# A nanobody against chemotaxis protein CheW

The target is chemotaxis protein CheW from Betaproteobacteria: MEAGKHLVKLRDFSTQLAERLKAAPQTAAEPTRLAVRIGAENYLLAMEQAGEIVSVPDIAPVPWTKPWYRGLANVRGRLVGVIDLMQLSGRPPLAADQASQMLVLGEALKVNAAILVTRAFGLRNLKDLEPVGRNGEGAPSWEAGRFRDLNGTVLTELDLGRLVTAEAFASIGI

The starting nanobody, numbered sequentially like the target: QVQLVETGGGLVQPGGSLRLSCTASGFISSIEFMTWYRQAPGKQRELVAVIKTSSGDTNYTDSVRGRFTISRDNTKNMVYLQMNSLKPEDTAVYYCNVILNPSWGQGTQVTVSS

Every structure and outcome here is computed, and none comes from measurement.

1. The first design is E32Q+N59I+I99F. The nanobody's E32, in CDR1, lies against target S171 and I172 and hydrogen-bonds to the backbone of I172 and G173. Its N59, in CDR2, rests on CheW's P63 and W64, and its I99, in CDR3, on Y69. The result is a large predicted loss, with no reliable pose. Removing the glutamate's charge may weaken its backbone bonds, but no single swap can be blamed.

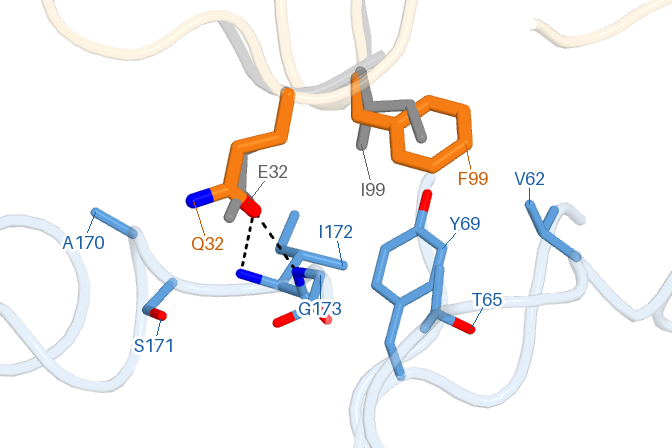
E32Q and I99F near target Y69, S171, I172 and G173, with old side chains gray, new ones orange and target residues blue. Each close-up shows one of several predicted models, with close polar atoms joined by dashes; a bond that most other predictions lack is treated as absent in the text.

2. D57N+N59L alters two polar CDR2 residues that lie on target W64, with N59 also touching P63. The calculation disfavors the pair and gives no dependable pose. As with isoleucine before, a branched hydrocarbon at binder position 59 may fit poorly against this loop, though D57N could contribute.

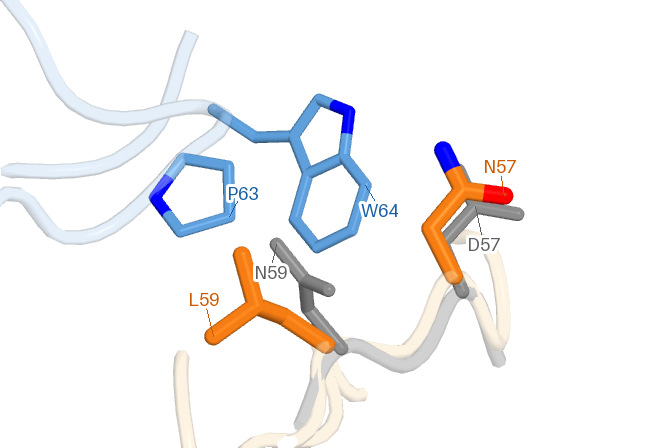
D57N and N59L beside target P63 and W64.

3. In K52M+P102Y, the CDR2 lysine being replaced touches target W64 and hydrogen-bonds to the backbone of I174, while the CDR3 proline meets target K110. Predicted affinity is lower, and the binder's placement is uncertain. Methionine cannot make the lysine's hydrogen bond, which is one possible cost.

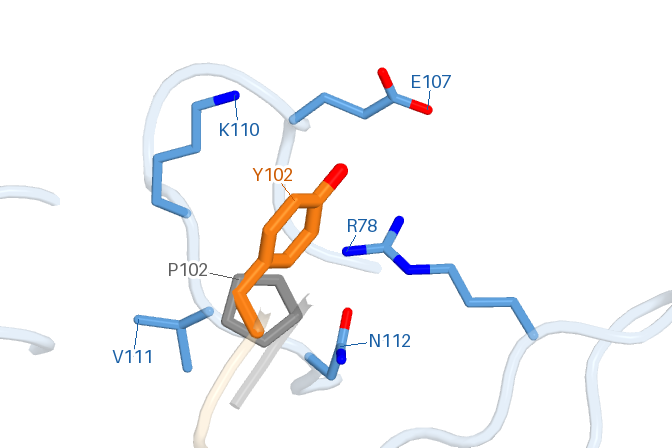
P102Y with target K110, V111 and N112.

4. I99K+L100I changes adjacent CDR3 residues. I99 contacts target Y69, while L100 nestles among target V111, F169 and I172 and pairs its backbone with that of N112. The design is computed to be strongly unfavorable and finds no clear pose. Lysine brings charge to a nonpolar patch, and isoleucine branches nearer the backbone than leucine, so either could disturb the fit.

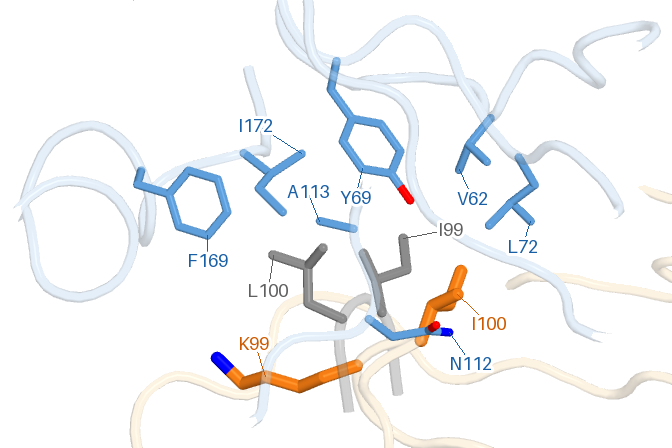
I99K and L100I, overlaid on the earlier pose, near target Y69, N112, F169 and I172.

5. K52S+D57Y replaces two CDR2 residues that touch target W64, including the lysine bonded to target I174. These swaps are predicted to be very damaging, and no trustworthy complex emerges. Serine is probably too short to reach I174, and tyrosine may crowd the tryptophan.

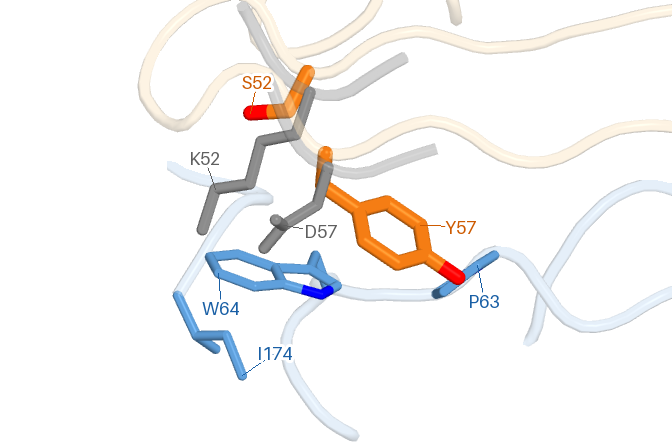
K52S and D57Y with target P63, W64 and I174.

6. The next design is T58V+L100I+P102N. T58 in CDR2 only grazes target W64; in CDR3, L100 meets target V111, N112, F169 and I172, and P102 meets K110. The outcome is a predicted loss, without a settled pose. L100I recurs from design 4, which suggests, without isolating it, that early branching suits this site poorly.

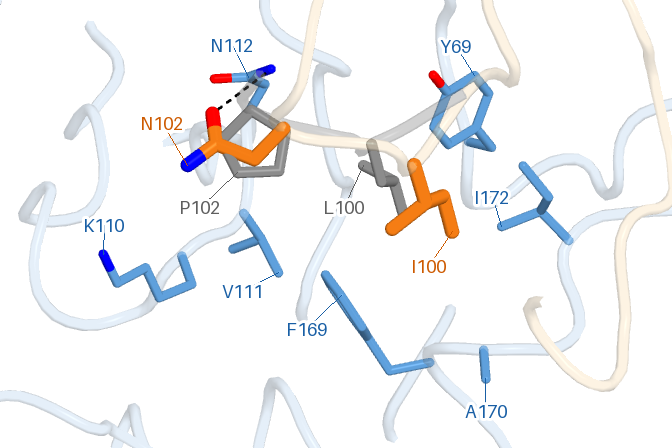
L100I and P102N near target K110, V111, N112, F169 and I172.

7. I99F+L100Y puts aromatic rings in place of the isoleucine on target Y69 and the leucine among target V111, F169 and I172. The calculation strongly favors this design, which becomes the incumbent. F99 now lies on CheW's V62, L72 and I172. Y100 keeps the leucine's contacts, including the backbone pairing with N112, adds Y69, I83 and A113, and hydrogen-bonds to the backbone of helical F169. The rings appear to fill a hydrophobic hollow more completely, with tyrosine supplying a polar anchor. I99F also appeared in design 1, so it does not guarantee a gain.

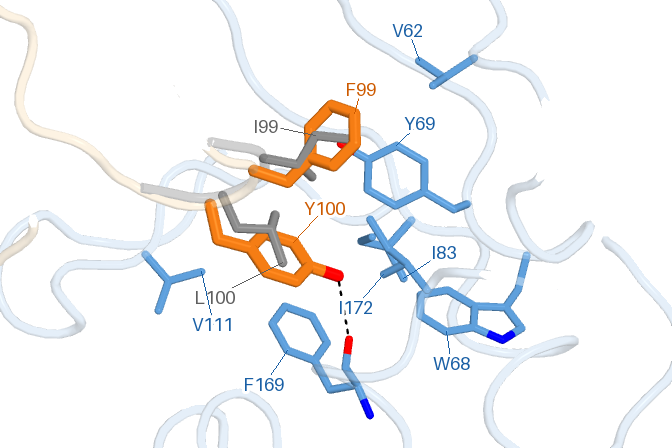
I99F and L100Y among target V62, Y69, I83, V111, F169 and I172.

8. I28L+N59G combines a CDR1 position that has no steady target contact with removal of the side chain resting on target P63 and W64. Predicted affinity is higher, and both swaps enter the incumbent. L28 remains out of contact and G59 just brushes the loop. However, binder T58 gains a backbone hydrogen bond to target W64, and binder V50 reaches target V62, while F99 loses target L72. Glycine plausibly lets CDR2 settle closer, although an indirect effect of L28 is not excluded.

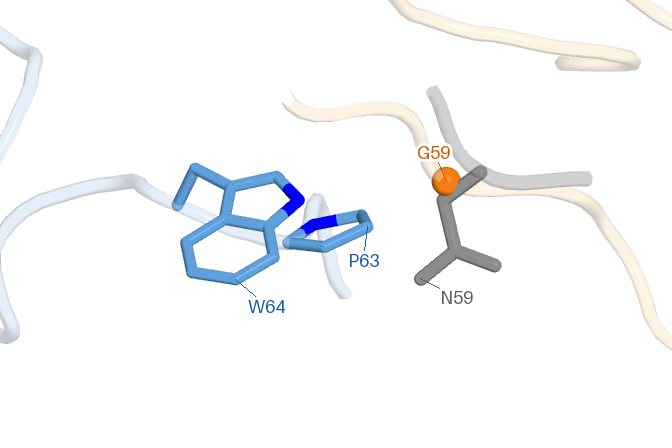
N59G beside target P63 and W64.

9. K52H+Y100D exchanges the lysine, now touching target G173 and bonded to I174, and the tyrosine in the hydrophobic hollow. A large predicted loss follows, and the nanobody adopts a different pose. H52 lies on target G122 and L123, while D100 hydrogen-bonds to target S55. Burying aspartate in the original hollow would be costly, which may explain the move.

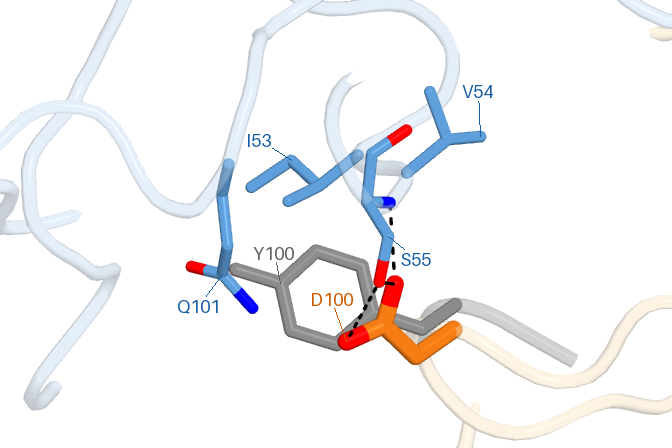
Y100D near target I53, V54, S55 and Q101, with the earlier binder overlaid on this design's pose.

10. V50H+Y100F alters the CDR2 valine on target V62 and P63 and removes the hydroxyl from the tyrosine bonded to target F169. The pair is computed to be highly unfavorable, with no convincing pose. The hydroxyl may matter, but a larger, polar histidine could equally disrupt the valine's nonpolar contact.

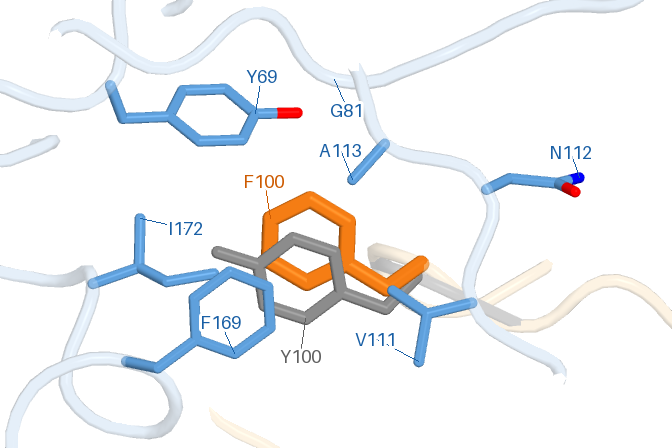
Y100F among target Y69, V111, N112, A113, F169 and I172.

11. In I31Y+D57L+P102T, the CDR1 isoleucine has no steady target contact, the aspartate lies on target W64, and the proline touches target K110. The combination is predicted to be advantageous and becomes the incumbent. Y31 makes no steady contact either, and L57 stays on W64. T102 spreads across target K110, V111 and N112, and binder Q1 gains a hydrogen bond to the K110 backbone. Leucine probably suits the tryptophan ring better than a charged group does, and threonine may let CDR3 lie closer, but their shares cannot be separated.

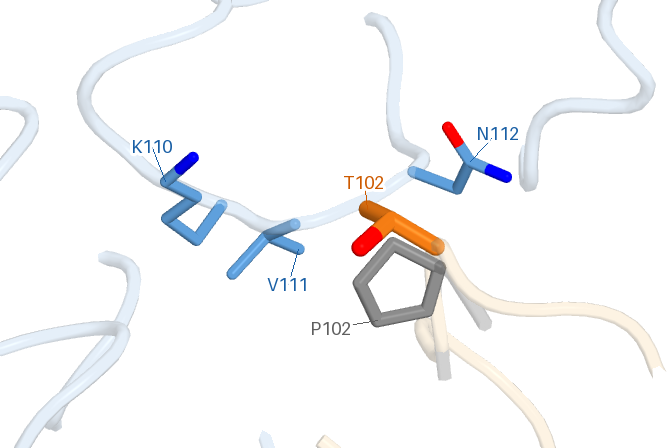
P102T with target K110, V111 and N112.

12. L57I+T58D changes the leucine on target W64 and the threonine whose backbone bonds to that same residue. The swaps are predicted to be tolerated, with essentially no change, and are not carried forward. I57 and D58 preserve both interactions; elsewhere, binder F99 picks up target Y69 and binder F33 loses target I172. Position 57 seems to accept either hydrocarbon shape, and a backbone bond at 58 need not depend on the side chain.

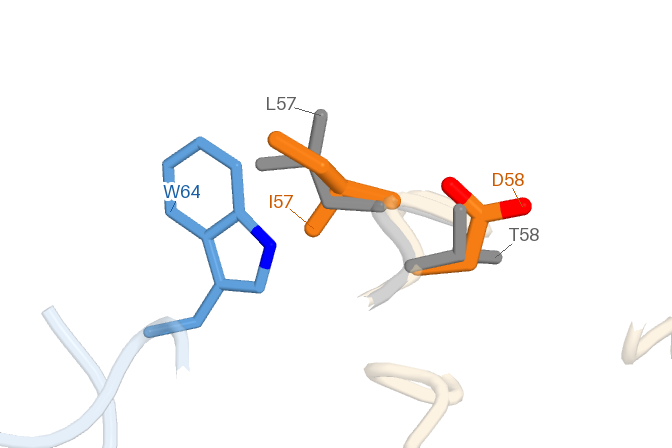
L57I and T58D beside target W64, with the earlier binder overlaid on this design's pose.

13. F99I+Y100L restores the starting CDR3 residues in place of the phenylalanine on target V62 and I172 and the tyrosine in the hollow. Predicted affinity is much lower. I99 returns to target Y69, and L100 retains V111, N112, F169 and I172 but lacks the tyrosine's reach to I83 and A113 and its bond to F169. The binder's Q1 also loses target K110, and its V50 loses target V62. This mirrors design 7 and supports the aromatic pair as a unit that the later swaps cannot replace.

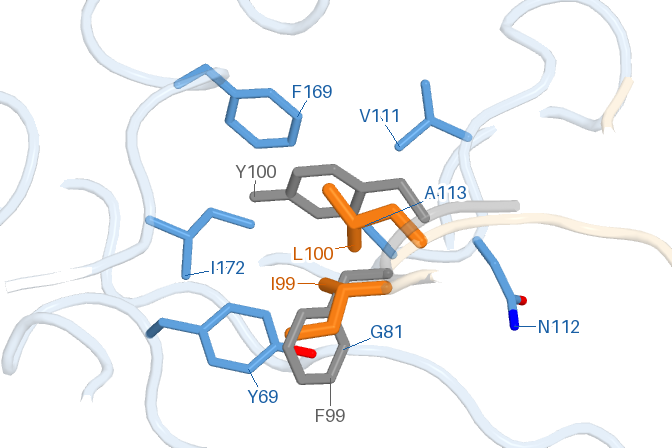
F99I and Y100L near target Y69, V111, N112, A113, F169 and I172.

14. L57M+Y100V replaces the leucine on target W64 and the tyrosine that reaches target I83 and A113. The calculation heavily disfavors the design and cannot place it with confidence. Methionine is a fairly mild change, so the likelier cause is valine, which is too short to fill the hollow and has no hydroxyl.

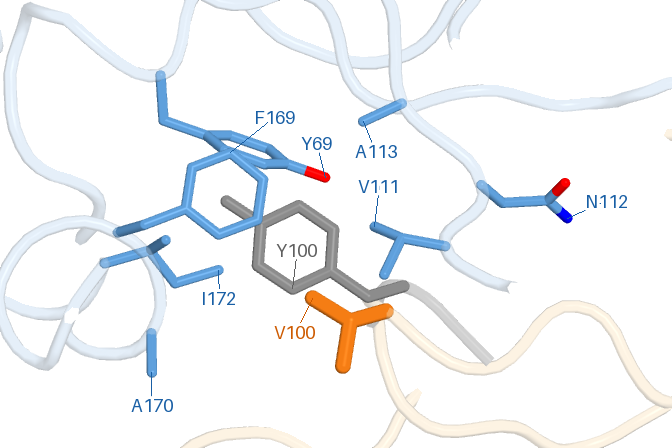
Y100V, overlaid on the earlier pose, among target Y69, V111, A113, F169 and I172.

15. E32G+F33N+G59I involves both CDR1 and CDR2. E32 bonds to the backbone of target I172 and G173, F33 spans target W64, T65, I172 and G173, and G59 skims target P63 and W64. The predicted loss is large, and the pose is unresolved. The CDR1 swaps strip away hydrogen bonding and an aromatic surface, while isoleucine may obstruct the close approach of CDR2.

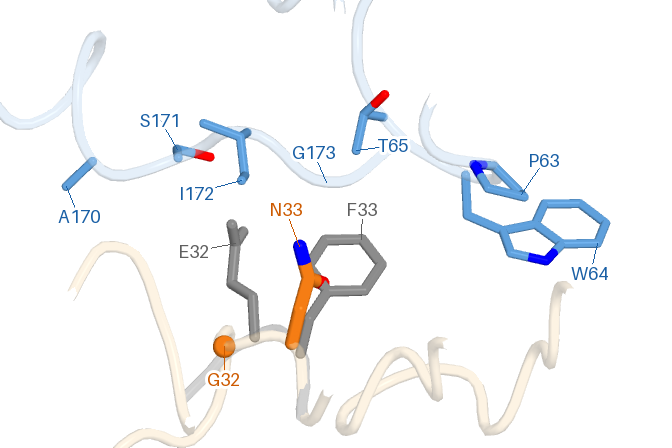
E32G and F33N, overlaid on the earlier pose, near target W64, T65, S171, I172 and G173.

16. F99D+Y100D substitutes aspartates for the ring on target V62 and I172 and the ring in the hollow. The change is predicted to be severely damaging, and no reliable pose is found. Adjacent negative charges would have to shed water against largely nonpolar side chains, probably with little compensation.

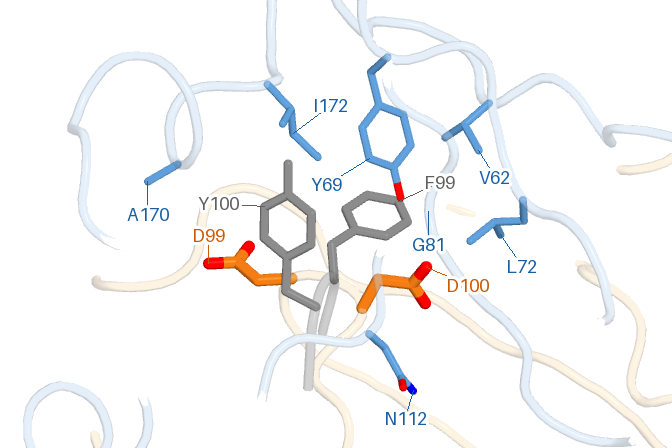
F99D and Y100D, overlaid on the earlier pose, near target V62, Y69, L72 and I172.

17. E32Y+F99G+Y100S replaces the glutamate bonded to the target backbone and both CDR3 rings, which share contact with target I172. Predicted affinity falls steeply, with no well-defined pose. Serine keeps a hydroxyl but presumably lacks the reach to use it, glycine offers no side chain, and tyrosine at 32 is unlikely to reproduce the glutamate's bonds.

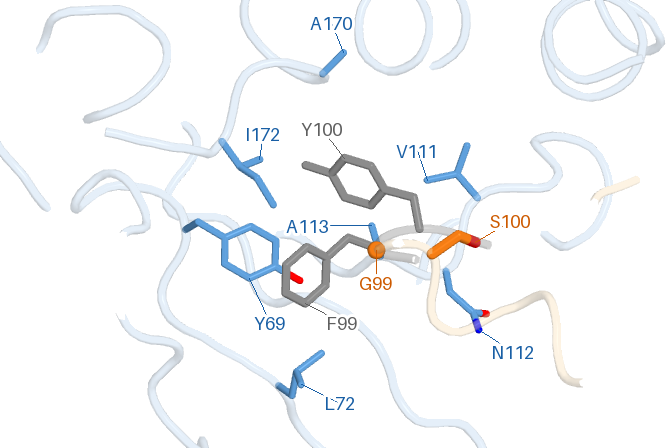
F99G and Y100S, overlaid on the earlier pose, near target Y69, V111, A113 and I172.

The best design overall is design 11, which carries I28L+I31Y+D57L+N59G+I99F+L100Y+P102T. It has a confidently modelled interface and is strongly favored over the start by the calculation.

Its sequence is: QVQLVETGGGLVQPGGSLRLSCTASGFLSSYEFMTWYRQAPGKQRELVAVIKTSSGLTGYTDSVRGRFTISRDNTKNMVYLQMNSLKPEDTAVYYCNVFYNTSWGQGTQVTVSS

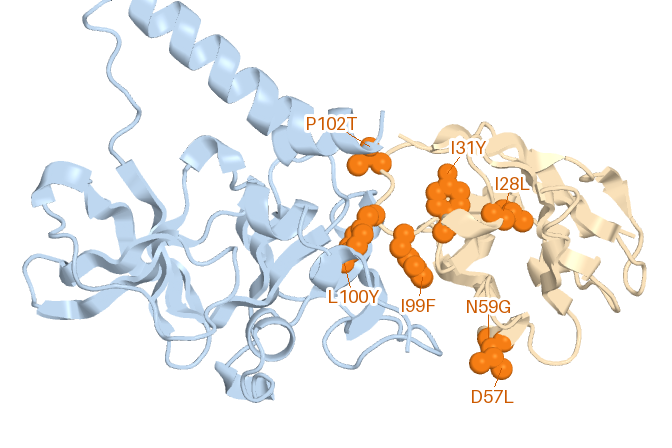
The whole final complex, with the target pale blue, the binder pale orange and the side chains that differ from the start as orange spheres.

Against CheW, the predictions chiefly favor an aromatic pair in CDR3. Binder F99 covers target V62 and I172, while Y100 fills the hollow lined by target Y69, I83, V111, A113, F169 and I172 and bonds to the backbone of N112 and F169. Every design that replaced Y100 showed a large predicted loss, though each carried another swap too. Smaller or charged residues at this pair are best avoided. Nearby, threonine at 102 accompanies broader contact with target K110 to N112.

Along the target loop from V62 to T65, the predictions favor a close, nonpolar fit: binder V50, leucine or isoleucine at 57, and glycine rather than a branched hydrocarbon at 59, with the backbone of 58 bonding to target W64. Binder E32, F33 and K52 hold the end of the target chain, from S171 to I174, and no design that altered them was favored, so their hydrogen-bonding groups and aromatic ring appear worth keeping. Framework residues Y37, Q44, R45, L47 and W104 cover target strand residues L72, N74 and L79 but were never varied, and the contacts offer no explanation for any contribution from binder L28 or Y31.